Designing a small binder for a recombinase catalytic domain

A binder at this site has to satisfy several kinds of chemistry at once: backbone groups along an exposed strand, nonpolar side chains on a neighbouring helix, and scattered charges of both signs. The target is a resolvase/invertase-type recombinase catalytic domain-containing protein from Eubacteriales, possibly just one domain of it, and the binder has 77 residues. Every structure and binding outcome here is a computer prediction, not a measurement.

Target sequence: MEKIKQAWIYCAIDAPEDTHGRLKEQFKRLYDYAEQGEFETIGSSSDCGSRPLMDRPGFRHFIEVAKKGRANVMLVINRNPLSYSSMQLAQIQAMAESLNVEIWSPQEGRIF

Starting binder: MSLSEEEIERAVEAVREELRRSGGRVVAFEPERDPETGRPYLVLVLESDEGPQRLRLRAESPEDQRELRLRLFLRVI

In silico complex, binder last:
Amino acid sequence: MEKIKQAWIYCAIDAPEDTHGRLKEQFKRLYDYAEQGEFETIGSSSDCGSRPLMDRPGFRHFIEVAKKGRANVMLVINRNPLSYSSMQLAQIQAMAESLNVEIWSPQEGRIF
Amino acid sequence: MSLSEEEIERAVEAVREELRRSGGRVVAFEPERDPETGRPYLVLVLESDEGPQRLRLRAESPEDQRELRLRLFLRVI
């Protein structure tokens, strides 16, 4: 059964503050990508700093929304906002599968 | 109806005042509708030591919700 893609825009940087506009740049690219594609954005969130992914308030908010069935896609600029580690990315893929969500980027299309 | 720069500046100031009061930061933007009136809102979720807090900003249309989300993200994040 096909579902409309209900997308959440997620932006993150490992710096404690967005002094160079990197969060803003991610958001603008993802906003435009969603407008051009088959995504209906139902919200967005962002995180700064080096916290583990599951401790980041913006990411946790997405998880809450996804568990309620309100979002089935997360849009990220690339894999880096999630993790640089192949092991952690495999864990994130397993989590996405368990939540029945997809993760997409403008450059790669569907990552997971 | 398009948002004026004055409306955006007032929204930015309202958000910044709340951030100064709470010591928090914006972590999420959610478009919502009032279930009784259908009026669109943009809800900002703030992280602070007091826990999650919500600030509701009115919009005139879904298009205004999207534009307000973009403009606020650029100004308050």

At the start, V27 and F29 in the binder's first strand form backbone hydrogen bonds with target S46 and S44. The binder's second helix lays L70, F73, L74 and I77 against the target helix running through L23, F27 and Y31. Each step mutates the reference, meaning the best design so far, and is compared with it. All mutations are in the binder.

Q: How does predicted affinity change with V26I, E47T, R54D and L74F?

A: It falls. Binder E47, in the second strand, has a salt bridge to target R51 and rests on P57, while binder L74 lies against target K24 and K28. Neither replacement keeps a contact. I26 grazes target S46 as valine does, and D54 loses a faint touch on target H61. The binder also moves, bringing its N-terminal end against the target helix, and no one mutation can be blamed. The starting design remains the reference.

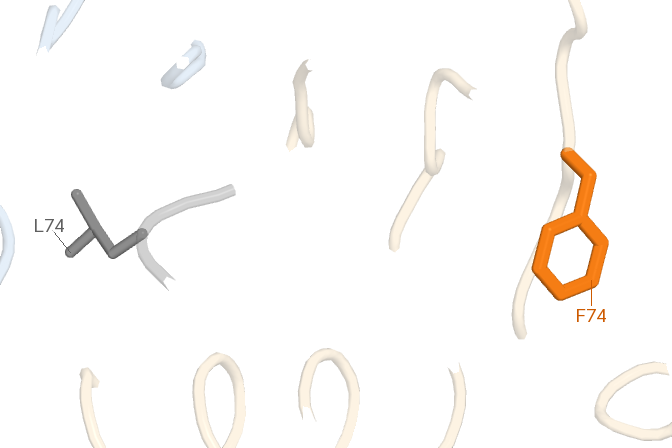
L74F, with the old binder laid onto the new pose and the old side chain gray, the new one orange and target residues blue, though none is near enough to draw here. Dashes in these pictures mark polar contacts in a single prediction; the description keeps to bonds found in a majority of the models.

Q: Does the variant with F73M and I77V bind less or more avidly than the reference?

A: Less avidly, the prediction says. Binder F73 spans target L23, F27 and S46, whereas methionine misses S46. At the binder's tip, I77 sits against target L23, which the shorter valine only brushes. The pair probably fills this surface less well, and it is dropped.

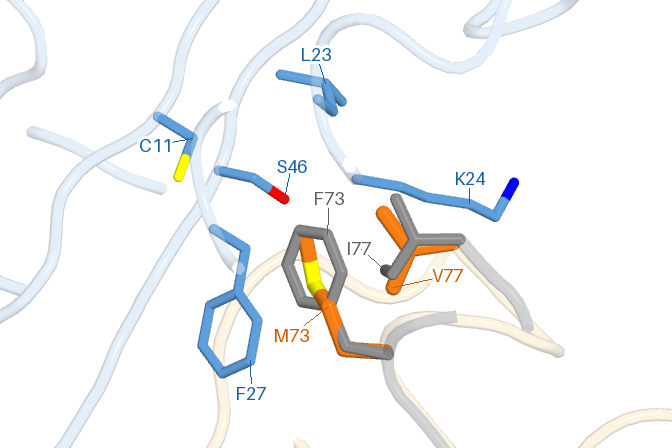
F73M and I77V beside target C11, L23, K24, F27 and S46.

Q: How does R69K stack up against the reference?

A: Far behind it in predicted binding. Binder R69, on the second helix, hydrogen-bonds to target T41, and with lysine the complex can no longer be modelled reliably. Both residues are positive, so charge alone is evidently not enough. Arginine's reach and broad hydrogen-bonding end may be what suits this arrangement. R69 stays.

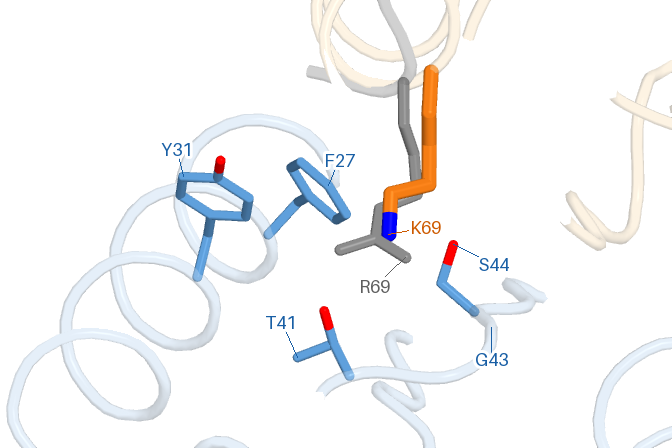
R69K among target F27, Y31, T41, G43 and S44.

Q: Do E36R, V45H, P62R and L70A make this a weaker binder?

A: No, it is predicted to be stronger. Binder A70 still meets target F27 and Y31 despite being smaller than leucine, and H45 takes over valine's place against target H61. Positions 36 and 62 of the binder make no lasting contact before or after.

Elsewhere, binder R69 gains a hydrogen bond to the target's T41 backbone and contact with G43. The backbone of binder P31 bonds to target R70, while binder E30 leaves target H61. Alanine may let the helix settle closer, but the credit belongs to the group, which becomes the reference.

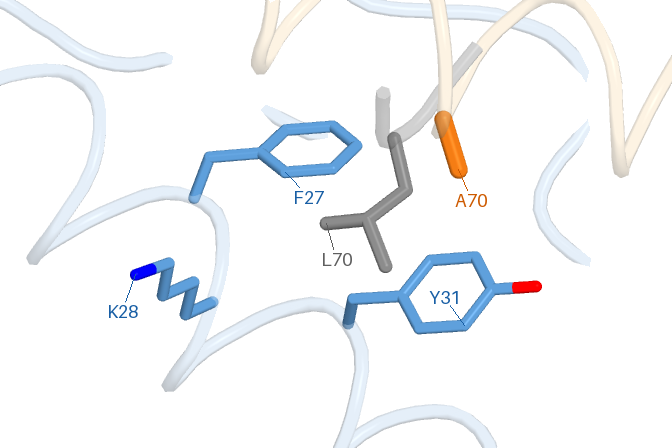
L70A facing target F27, K28 and Y31.

Q: What happens to binding with R25H, A28H, F29H and L74D?

A: It is predicted to get much weaker, with no dependable placement of the binder. In the reference, binder R25 hydrogen-bonds to target S46, A28 nestles against target S45 and H61, and F29 pairs with target S44. Histidines may crowd this strand, while aspartate puts a charge where binder L74 covers target K24, F27 and K28. Either could matter, and none of the mutations is kept.

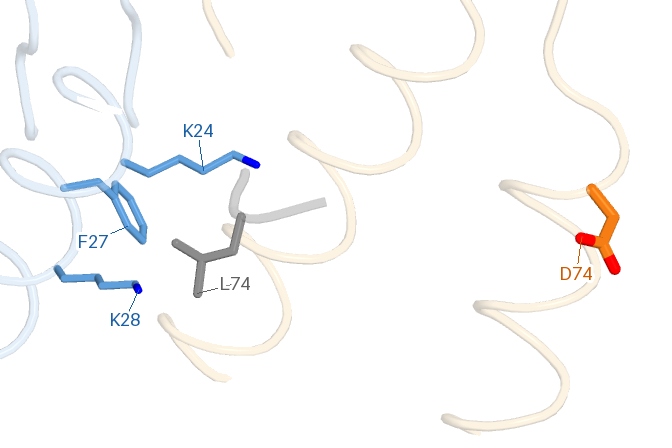
L74D laid onto the earlier pose, with target K24, F27 and K28.

Q: Are R25A, H45Y, E47K and R66T bad news for binding?

A: Yes, very bad news in the prediction, which finds no trustworthy complex. The set removes binder R25's hydrogen bonds to target S46 and alters the residues resting on target H61, P57 and Y31, namely binder H45, E47 and R66. Lysine at 47 might also be repelled by target R51. The causes cannot be separated, and the reference stands.

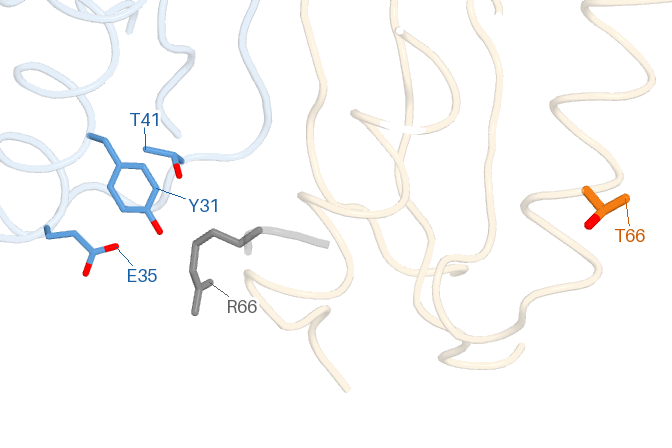
R66T laid onto the earlier pose, with target Y31, E35 and T41.

Q: What do E30Q and R69S do to predicted affinity?

A: It falls sharply, and the binder's position becomes uncertain. Binder E30 has a salt bridge to target R70 that neutral glutamine cannot form. Serine is probably too short to reproduce binder R69's hydrogen bonds to target T41. Both mutations are discarded.

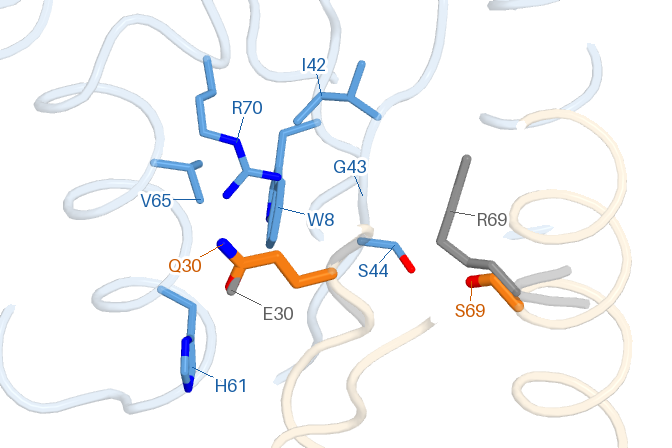
R69S and E30Q laid onto the earlier pose, with target W8, I42, G43, S44, H61, V65 and R70.

Q: Is binding less or more avid with P31V?

A: More avid, as modelled. Binder P31 touches target I42, but proline has no backbone NH to donate. Valine keeps that contact and the backbone bond to target R70, and adds a backbone hydrogen bond with I42. This extension of the strand pairing is the likely reason for the gain. Binder R66 also bridges to target E35, while binder L74 loses a backbone bond to target K24. P31V joins the reference.

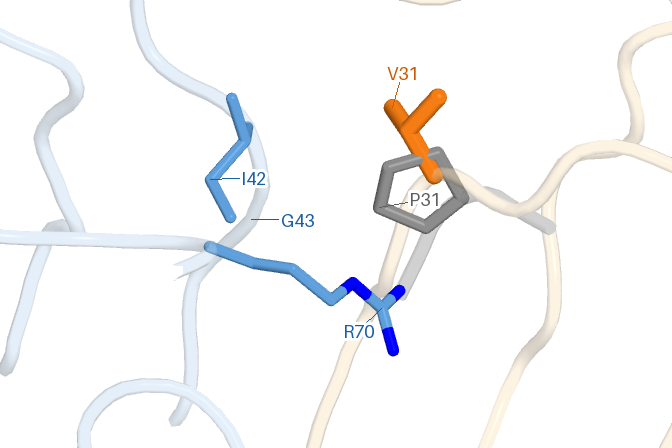
P31V alongside target I42, G43 and R70.

Q: Where does a variant with R25Y and R69V stand against the reference?

A: Roughly level in predicted binding. Binder Y25 gives up arginine's hydrogen bond to target S46 and just skims P57. Binder V69 trades the bonds to target T41 for nonpolar contact with F27. The binder repositions, and its R62 swaps target E40 for E35 as a salt-bridge partner. R69 can therefore be replaced in this setting, perhaps because the new pose compensates. The reference is unchanged.

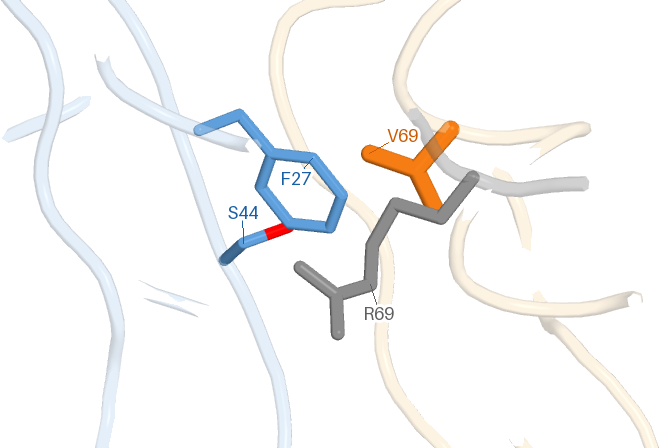
R69V with target F27 and S44, the old binder laid onto the new pose.

Q: Is the binder weaker with E32R, E47T, R62I and F73L?

A: Yes, it is predicted to be far weaker, without a credible docked structure. Isoleucine cannot keep binder R62's salt bridge to target E40, and leucine offers target F27 and S46 less surface than binder F73. Binder R32 puts a positive charge near target R70, and T47 replaces the glutamate lying on target P57. Any of these could contribute, and all are rejected.

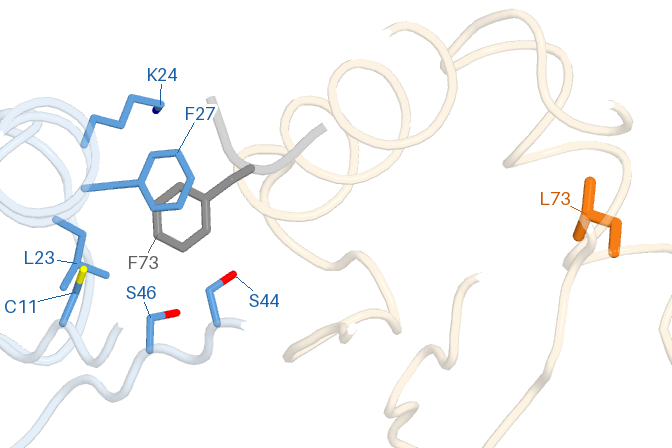
F73L laid onto the earlier pose, with target C11, L23, K24, F27, S44 and S46.

Q: What happens if we go with F29L and E47N?

A: Predicted binding gets weaker. Binder L29 keeps the backbone bond to target S44, but the shorter N47 hardly reaches target P57, and binder R66 comes off target Y31. Lost contact may be responsible, or phenylalanine may support the binder's own fold better. Neither mutation is retained.

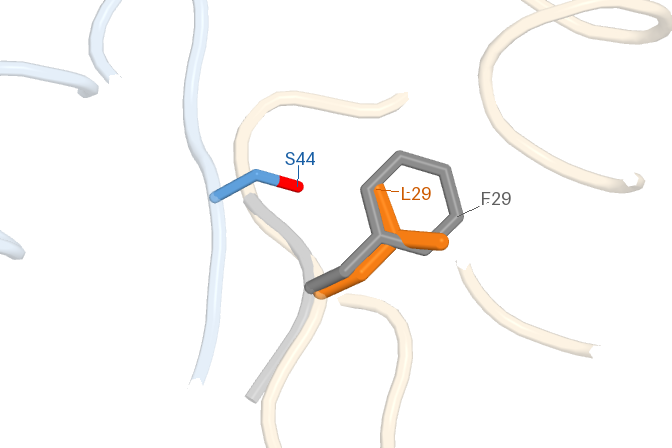
F29L opposite target S44.

Q: Are R66H and E67Q bad news for the binder?

A: Yes, binding is expected to suffer. Binder R66 lies against target Y31 and forms a salt bridge with E35. Histidine, shorter and mostly uncharged, does neither. Binder Q67 loses glutamate's marginal contact with target Y31, and binder R69 and A70 shed contacts too. Losing the arginine is the likelier cause, though it is not tested alone. The reference holds.

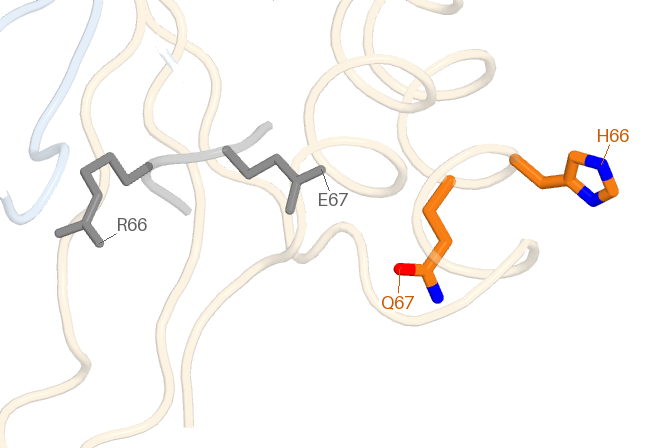
R66H and E67Q, with the old binder laid onto the new pose and no target residue near enough to draw.

Q: How does predicted affinity respond to A28S and F73H?

A: It falls steeply. Binder S28 keeps alanine's contacts with target S45 and H61 and even adds a hydrogen bond to H61. Binder H73, however, loses phenylalanine's hold on target F27 and S46. The binder changes orientation, and its R62 and R66 lose their salt bridges. A polar ring probably suits this nonpolar spot poorly, although serine may share the blame. Both are dropped.

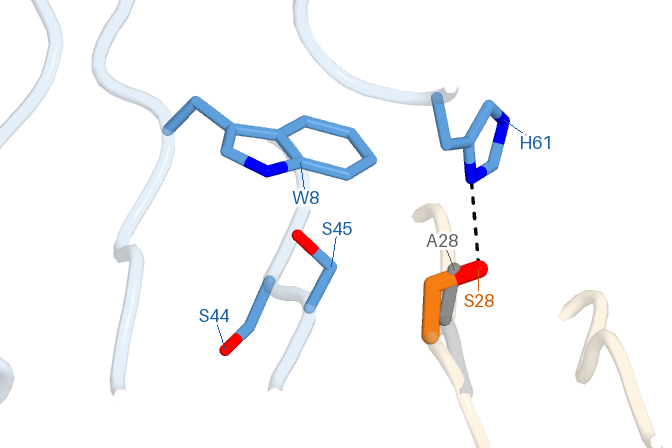
A28S near target W8, S44, S45 and H61.

Q: Does L74Y bind less or more avidly than the reference?

A: About equally avidly, by prediction. Binder Y74 keeps leucine's contacts with target K24 and F27 but loses K28, while binder F73 picks up target K24. The position appears to have room for a ring without profiting from one. L74 stays.

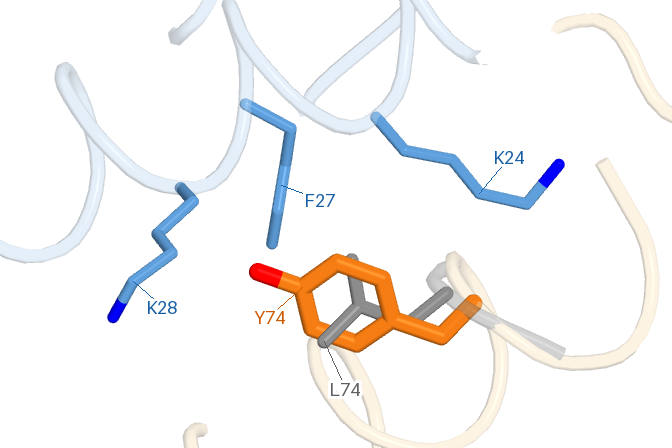
L74Y against target K24, F27 and K28.

Q: How does the variant with G24A and Q65A compare?

A: It comes out ahead in predicted binding. Neither the binder's loop position 24 nor its helix position 65 has a stable target contact, before or after. Binder L74 regains its backbone bond to target K24, while binder R66 loses target Y31. The contacts do not clearly explain the gain, though alanine may stiffen the loop and favor the helix. This becomes the reference.

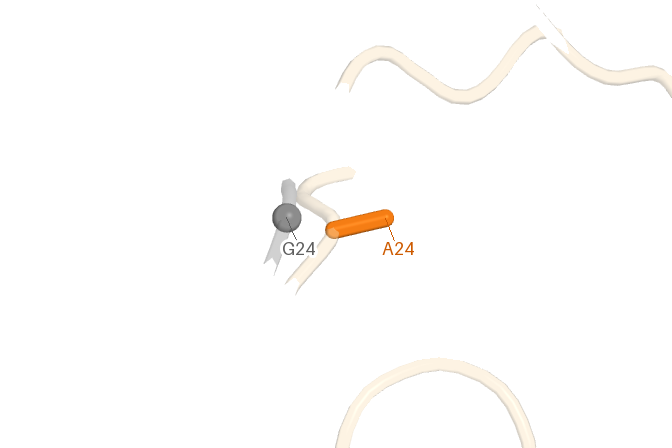
G24A, with no target residue near enough to draw.

Q: Do M1S and L19I weaken the binder?

A: No, they are predicted to strengthen it. These residues, at the binder's N-terminus and in its first helix, stay clear of the target in both designs, so contacts offer no explanation. Both mutations enter the reference.

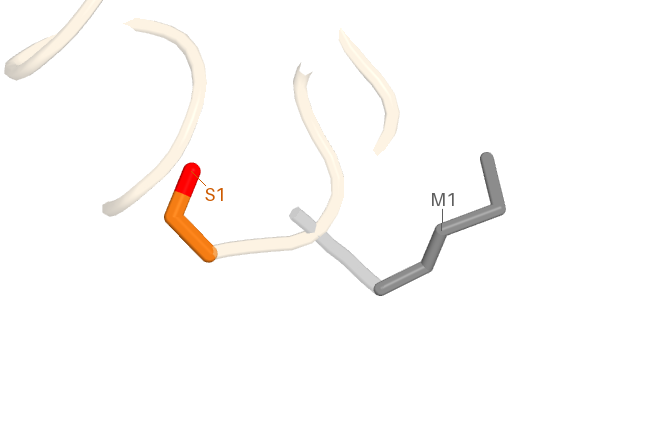
M1S, with the old binder laid onto the new pose and no target residue near enough to draw.

Q: What happens to binding with E47Q and A59V?

A: Nothing much; predicted binding is roughly unchanged. Binder Q47 loses glutamate's contact with target P57, and binder loop position 59 stays off the target. Binder V31 and R69 lose some packing against target I42 and T41. The charge and contact at 47 thus seem dispensable here, which cautions against blaming that position for earlier losses. The reference stays.

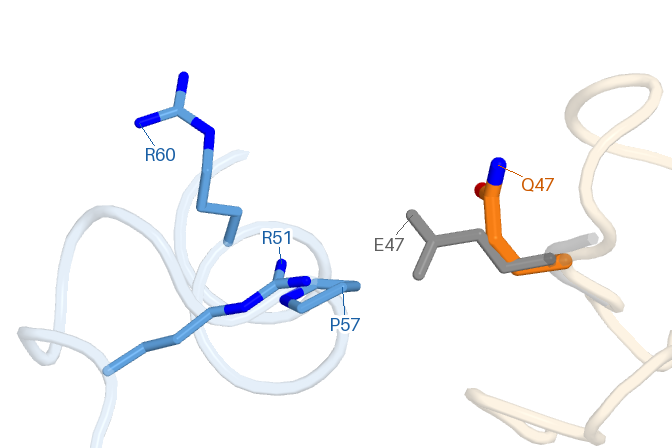
E47Q near target R51, P57 and R60.

Q: Are E7A and E32G bad news for binding?

A: Neither good nor bad, according to the prediction. Binder position 7, in the first helix, is away from the target, and glycine at 32 removes only a glancing contact with target R70. Neither mutation is adopted.

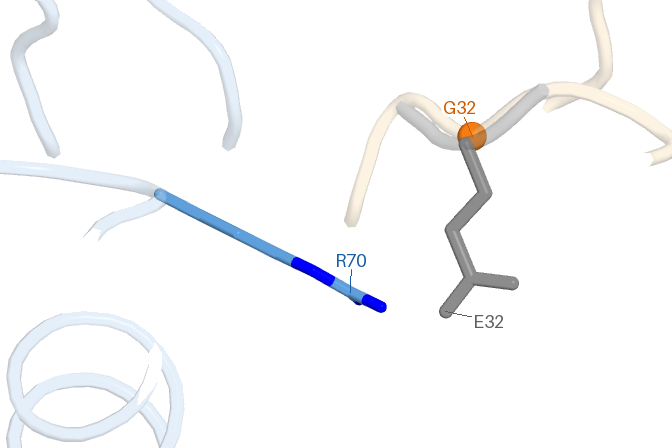
E32G near target R70.

The best design overall is the one reached with M1S and L19I, which also carries G24A, P31V, E36R, V45H, P62R, Q65A and L70A. Its interface is modelled with confidence, and its predicted binding is far better than the start's.

Final binder: SSLSEEEIERAVEAVREEIRRSGARVVAFEVERDPRTGRPYLVLHLESDEGPQRLRLRAESREDARELRARLFLRVI

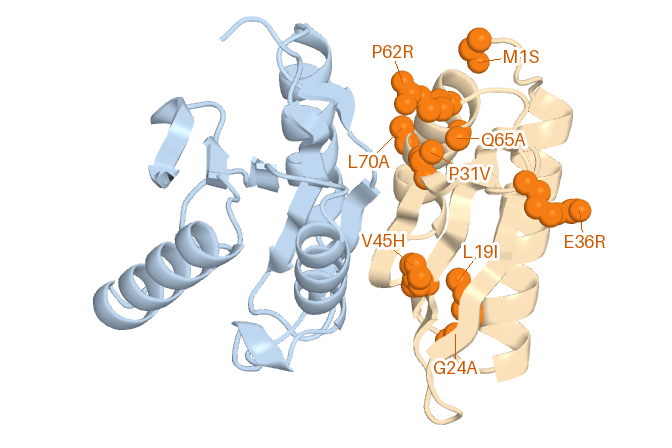
The whole final complex, with the target pale blue, the binder pale orange and side chains that differ from the start as orange spheres.

The predictions favor a binder strand that pairs through positions 27, 29 and 31 with target S46, S44 and I42. The clearest gain comes from valine in place of proline at 31, which frees a backbone NH. Along that strand, the favored design has a small A28 beside target S45 and H61, and an acidic E30 facing target R70.

On the binder's second helix, the predictions favor nonpolar cover for the target's L23 to Y31 surface: a small A70, an aromatic F73, leucine or tyrosine at 74, and I77. Binder arginines at 62, 66 and 69 serve target E40, E35 and T41. Lysine at 69 is strongly disfavored, although valine is tolerated alongside R25Y in a different pose. Replacing F73 or R66, putting aspartate at 74 and loading the pairing strand with histidines also look best avoided, though that evidence comes only from combined mutations.